The target was an ArsR family transcriptional regulator from Candidatus Acetothermia bacterium.

Target sequence: MKDWSEAFSALGNPERLRLFLLLVHQDEAGGLCVCELVEALGIPQYRVSKHLGALRRAGLITNVRTGRWAYYSVACSQPAKDLSTFLREALPASKVAAELEQLRESLSLRVNGHCVSEKRRGRGEDA

Starting nanobody (numbered sequentially, not by an antibody scheme): QVQLVESGGGLVQAGGSLRLSCTASGRTSSILLMAWFRQAPGKEREFLATVIWSSGGAYYMDSVKGRFTISRDKGKNTVYLQMDSLKPEDTAVYYCTALVIDPKRAVYWGQGTQVTVSS

Structure prediction before any mutation:
């Protein structure tokens, strides 16, 4: 239940910590998809997916599937909520300000509430 | 409410060691974890290490793993940061923080203690 050890081990990686901070500081109620995180962080999709897997195994994030999309957010457990509250205050949004601005832009491009767009090219491979 | 007071900072030569302490007072039974951060002039605050209060489990950012050791003494309500192999880039104000169970405020901070590492 209080497995903080796995949580903090996962956050020891600076790139993974930045990804988690983006989820902590972004309040999109339905969560974020991989391509939005790729655009915001400017790192390859395979690295984003690897970090998401590690954060999920550590119990820090969860995902919801809607059709072919997966949306990630901070997990609902009390330890994950407590840690996100701590990090939100201790590592303020200014640390990821550029990423949050890019994320806002990416979110504005959603179609019918989904990260898209079309079969987008590519990403879509889908997607 | 919780109050945190850091001590142990100072001037030290590169390669040297320093031990920081942070003592909590007030409603300390609600502490979930304590942590150390630092902030150098003109830089953003950096998370360094944390200790889980109940278990004593300690966790570190990669940048300080192997050089810094965090520990706690529940009887004294004190967390420590042992800093070894210090480098000039470790020069910063070091802050202690605590995450507590409190409906109004979850995070408390100390005033900071200066660490200066000279070559």
């Amino acid at each position: 239940m209080k497995d903080w050890s796995e949580a903090f081990s996962a956050l020891g990686n600076p790139e993974r910590l930045r990804l988690f901070l983006l989820l902590v500081h972004q309040d999109e109620a339905g969560g974020l998809c991989v391509c939005e995180l790729v655009e915001a962080l400017g790192i390859p999709q395979y690295r984003v997916s690897k970090h998401l897997g590690a954060l999920r195994r550590a119990g820090l994030i969860t995902n919801v599937r809607t059709g072919r999309w997966a949306y990630y957010s901070v997990a609902c457990s009390q330890p994950a909520k407590d840690l996100s509250t701590f990090l939100r205050e201790a590592l303020p949004a200014s640390k990821v300000a550029a990423e949050l601005e890019q994320l806002r832009e990416s979110l504005s491009l959603r179609v019918n509430g989904h990260c898209v767009s079309e079969k987008r090219r590519g990403r879509g491979e889908d997607a | 409410q919780v109050q945190l007071v850091e001590s142990g900072g100072g001037l030290v030569q590169a390669g040297g060691s320093l031990r920081l302490s942070c003592t909590a007072s007030g409603r300390t039974s609600s502490i979930l974890l304590m942590a150390w951060f630092r902030q150098a002039p003109g830089k953003e605050r950096e998370f360094l290490a944390t200790v889980i209060w109940s278990s004593g489990g300690a966790y570190y950012m990669d940048s300080v793993k192997g050089r810094f050791t965090i520990s706690r003494d529940k009887g004294k309500n004190t967390v420590y940061l042992q800093m070894d192999s210090l480098k000039p880039e470790d020069t910063a104000v070091y802050y202690c923080t605590a995450l507590v169970i409190d409906p109004k405020r979850a995070v408390y901070w100390g005033q900071g203690t200066q660490v200066t590492v000279s070559s």

All structures and binding effects here were computed, not measured.

For T50D, the binding outlook was likely negative relative to the starting design. T50, in the nanobody's CDR2, had rested against target F8, and with aspartate there the complex could not be modelled reliably. My guess is that a carboxylate paid to shed its water beside the aromatic ring and got little in return.

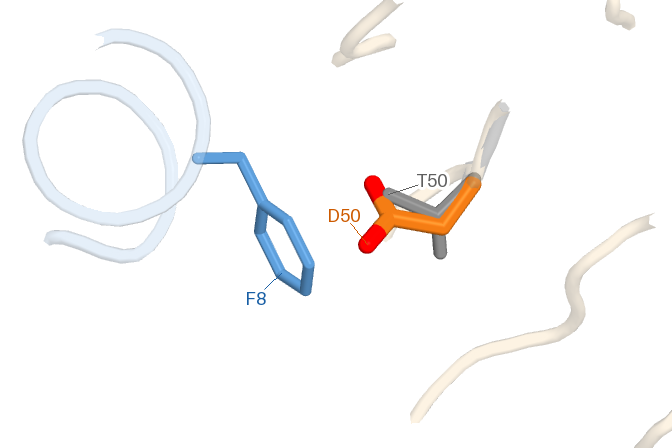
T50D beside target F8, laid onto the earlier pose, with the old side chain gray, the new one orange and target residues blue. Throughout, dashed lines are the polar contacts of just the one model drawn; the description keeps to bonds found in a majority of the models.

The L33E mutant was expected to bind less avidly than the starting design. L33 in CDR1 had sat among the target's aromatic W4, F8 and F86, whereas the glutamate variant found no convincing placement. That greasy cluster was probably a poor home for a negative charge.

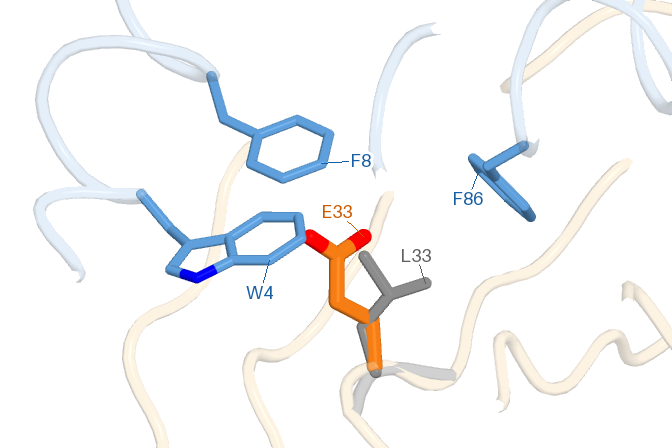
L33E laid onto the earlier pose, with target W4, F8 and F86.

I'd call L99R a predicted loser against the starting design. L99 in CDR3 had touched target W4, D82 and F86. Arginine could in principle have paired with D82, but no dependable binding mode emerged, which suggested that the surrounding rings favored a nonpolar neighbor.

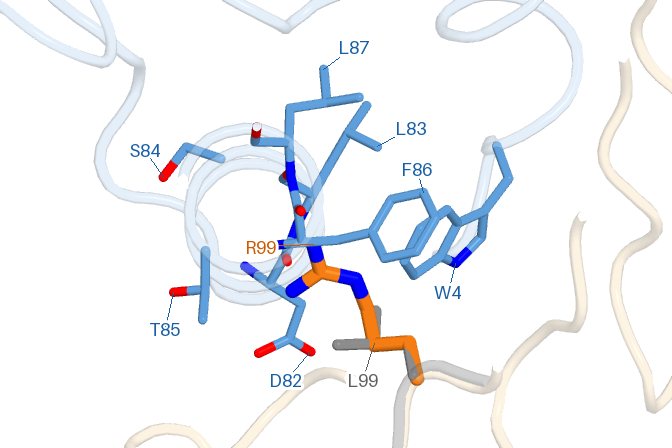
L99R laid onto the earlier pose, with target residues including W4, D82 and F86.

With I101T, the nanobody ranked far above the starting design in predicted binding and became the current lead. Neither isoleucine nor threonine at this CDR3 position kept steady contact with the target, so direct contacts did not explain the gain. A smaller, more polar residue may have changed how the loop sat.

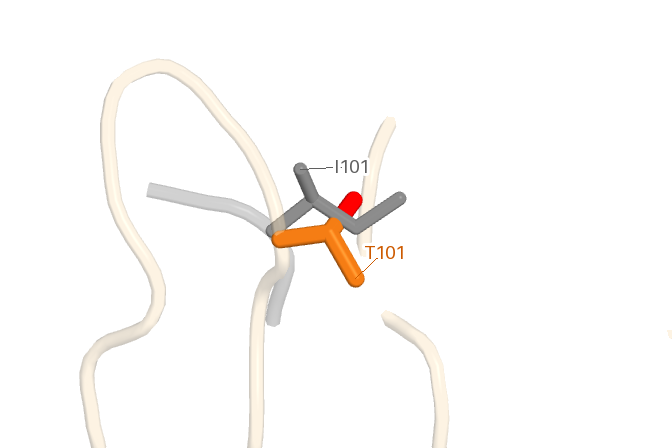
I101T, with no target residue close enough to be drawn.

R105K sent predicted binding sharply downward from the current lead. R105 in CDR3 had lain against target D82 and formed a salt bridge with it, while the lysine variant could not be placed with confidence. Since the charge was unchanged, arginine's reach or its flat, hydrogen-bonding guanidinium group probably mattered.

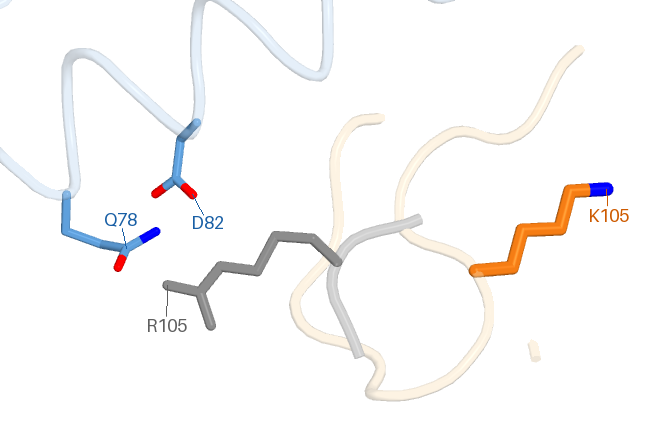
R105K laid onto the earlier pose, with target Q78 and D82.

The L33F variant was set against the current lead, and its modelled binding was superior. In that lead, leucine reached only target F86, whereas phenylalanine touched both F8 and F86, plausibly fitting well between the rings. Elsewhere, binder R45 gained a backbone hydrogen bond to target K95 and binder I52 met F8, while binder L32 and A35 lost their contacts. L33F was carried forward alongside I101T.

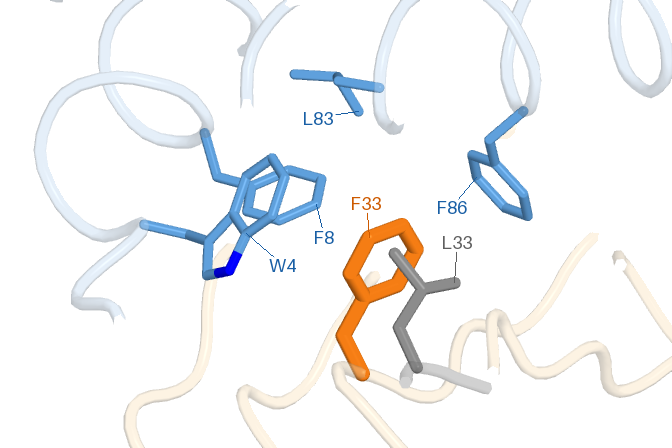
L33F with target W4, F8, L83 and F86.

For V107L, the binding outlook was likely negative. Both side chains at this CDR3 position contacted target F86 and E89. Binder T97 lost its contact with F86, though binder L32 picked up target W4 and binder Y59 picked up S9. The longer leucine may have disturbed the fit around F86, but the contacts gave no clear answer.

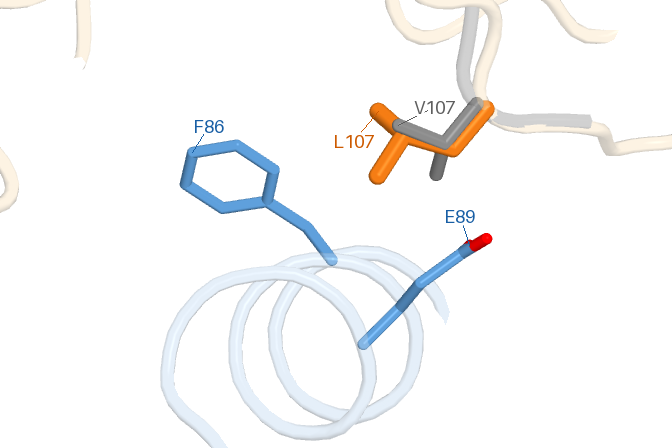
V107L with target F86 and E89.

The F33W mutant was expected to bind far less avidly than the current lead. Tryptophan kept target F8 and F86 and added W4 and L83, yet the backbone hydrogen bond from binder R45 to target K95 disappeared. I suspect the larger ring shifted the nanobody on the surface, so touching more of the target did not mean fitting it better.

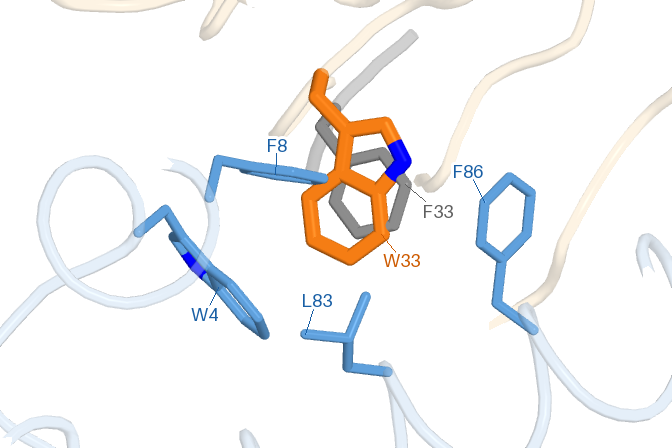
F33W with target W4, F8, L83 and F86.

I'd call T97F a heavy loser for predicted binding. T97, at the base of CDR3, had been tucked against target F86, and the variant gave no trustworthy complex. There was probably too little room for a phenyl ring where the compact threonine had been.

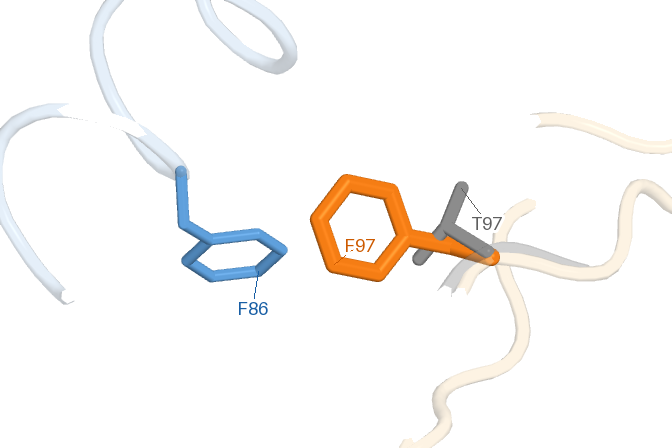
T97F with target F86.

With L32S, the nanobody likely ranked below the current lead as a binder. L32 in CDR1 had only grazed target W4 and D82, and serine kept just a glancing contact with W4. The backbone hydrogen bond from binder R45 to target K95 was lost again, which may have mattered more than the small local change.

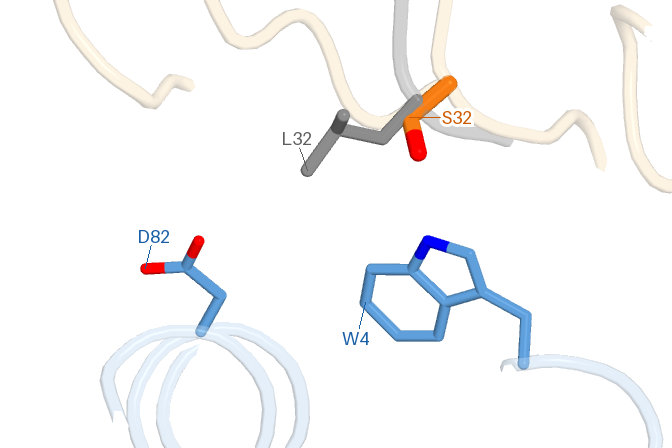
L32S with target W4 and D82.

Y59F moved predicted binding downward. Either ring at this CDR2 position lay against target S5 and F8, and the only other difference was a new contact between binder L32 and target W4. That pointed to some role for the tyrosine hydroxyl, although the contacts did not reveal one.

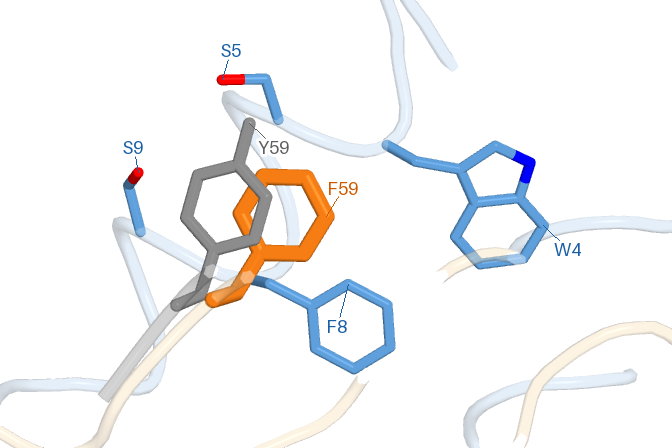
Y59F with target W4, S5, F8 and S9.

Set against the current lead, L32A came out superior in computed binding. Alanine gave up leucine's faint contacts with target W4 and D82 and made no steady ones in this model. Meanwhile, binder I52 moved from target F8 to S5, and binder Y59 gained S9. Trimming the side chain may have let CDR2 settle along that helix, but serine had fared worse, so small size alone was not enough. The current lead became L32A/L33F/I101T.

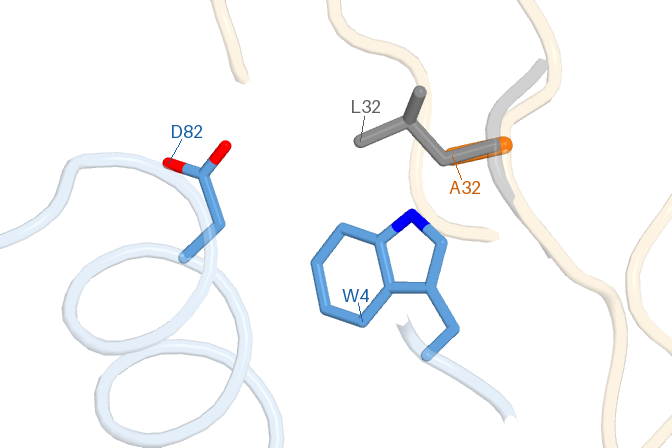
L32A with target W4 and D82.

For F33M, the predicted binding outlook was strongly negative. Binder F33 by now spanned target W4, F8 and F86, and methionine held only F86. Binder E44 and R45 also lost their hydrogen bonds to target S94 and K95, and new contacts with target F86 and Q78 did not compensate. A flexible chain apparently could not stand in for the phenyl ring.

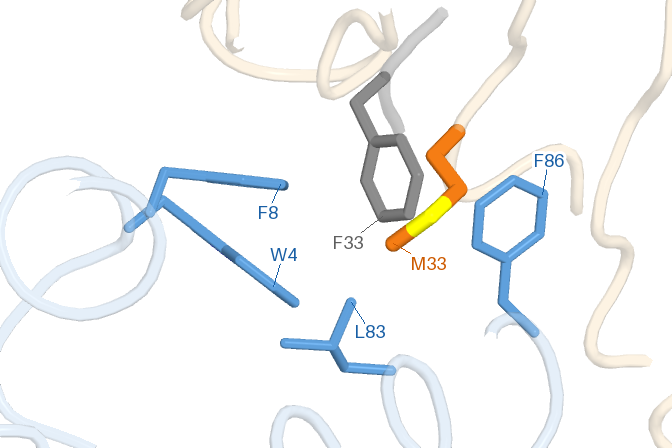
F33M with target W4, F8, L83 and F86.

The Y59F mutation, repeated with L32A in place, was expected to leave the nanobody binding less avidly than the current lead. Phenylalanine retained tyrosine's contacts with target S5, F8 and S9, so the loss again went unexplained. Perhaps the hydroxyl suited the polar surroundings of those serines.

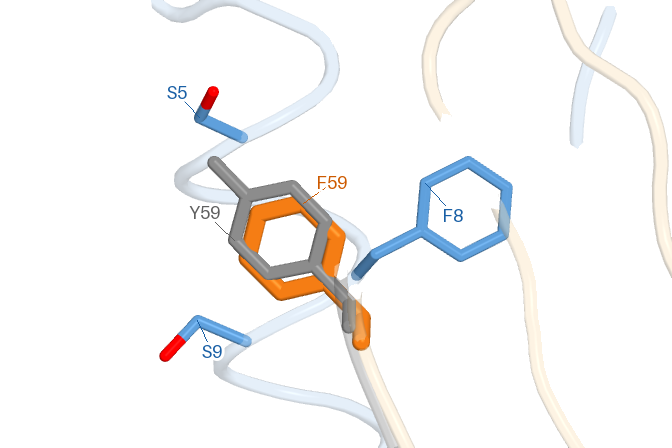
Y59F in the L32A background, with target S5, F8 and S9.

I'd call Y59P a loser for modelled binding. Proline still touched target F8 and S9 but no longer reached S5. Losing the broad aromatic face probably hurt, and proline may also have strained the CDR2 backbone.

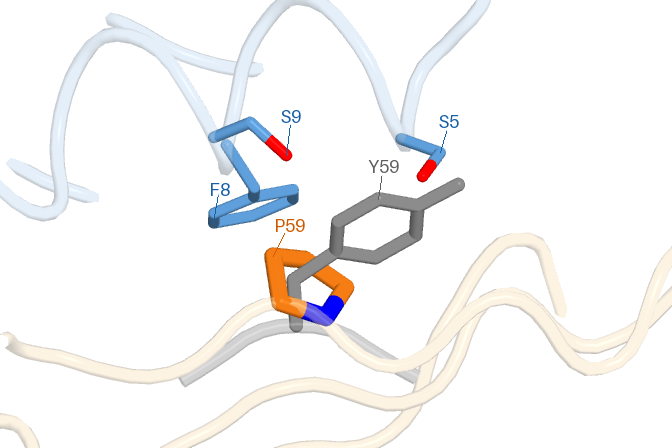
Y59P with target S5, F8 and S9.

With L99F, the nanobody likely ranked above the current lead as a binder. In that lead, L99 touched only target D82, while phenylalanine extended along the helix to T85 and F86 as well. The ring seemed to supply useful nonpolar surface without the charge that arginine had brought here. L99F was kept.

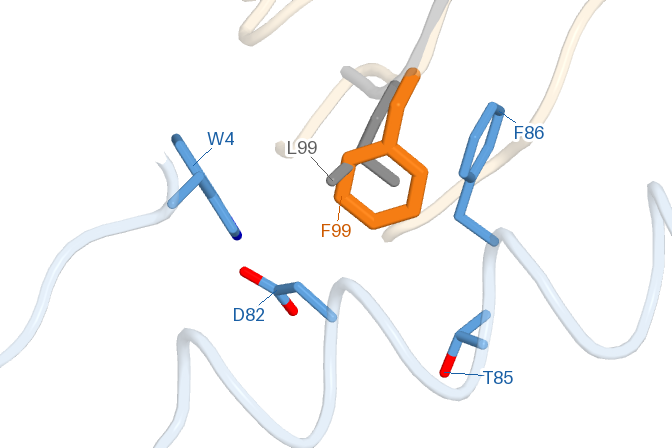
L99F with target W4, D82, T85 and F86.

R105N took predicted binding downward. Arginine had leaned on target Q78 and D82, with a salt bridge to the latter. The variant adopted a different pose, in which asparagine merely brushed target P14. A short, neutral side chain could not form that salt bridge, which may have helped orient the nanobody.

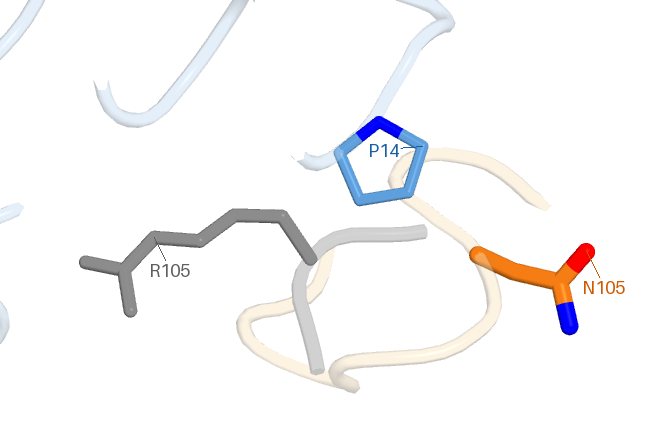
R105N with target P14, the old binder laid onto the new pose.

The best design overall was L32A/L33F/L99F/I101T. It was predicted to bind far better than the starting nanobody, and its interface was modelled with confidence.

Final sequence: QVQLVESGGGLVQAGGSLRLSCTASGRTSSIAFMAWFRQAPGKEREFLATVIWSSGGAYYMDSVKGRFTISRDKGKNTVYLQMDSLKPEDTAVYYCTAFVTDPKRAVYWGQGTQVTVSS

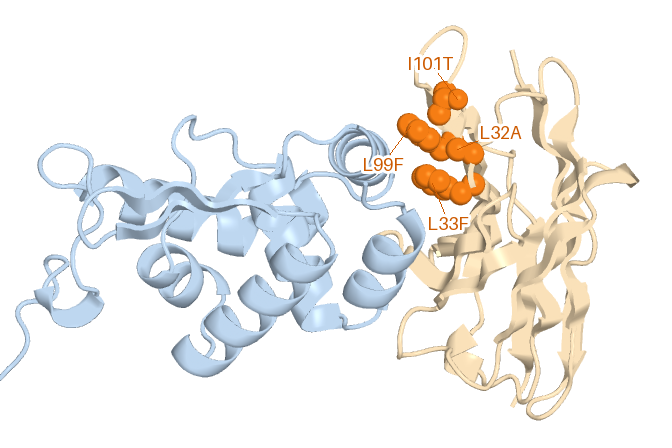
The whole final complex, with the target pale blue, the binder pale orange and the side chains of L32A/L33F/L99F/I101T as orange spheres.

The predictions favored covering the target's aromatic W4, F8 and F86 with well-fitted, uncharged side chains. Phenylalanine beat leucine at binder positions 33 and 99, and at 33 it did far better than tryptophan or methionine. They also favored arginine at 105 to pair with target D82, tyrosine at 59 against target S5, F8 and S9, and the compact T50, T97 and V107. Binder A32, which touched target W4 in the final model, and T101 may have helped indirectly.

The framework carried much of the remaining interface, though no variant tested it. Binder F37, F47, M61 and W109 covered nonpolar target residues including F8, L17, F86 and A90, while binder E44, R45 and D62 supplied hydrogen bonds.

Going by the predictions, I'd avoid charges at binder positions 33, 50 and 99, extra bulk at 97 and 107, and serine at 32. I'd also be wary of conservative-looking swaps, since both Y59F and R105K were predicted to weaken binding.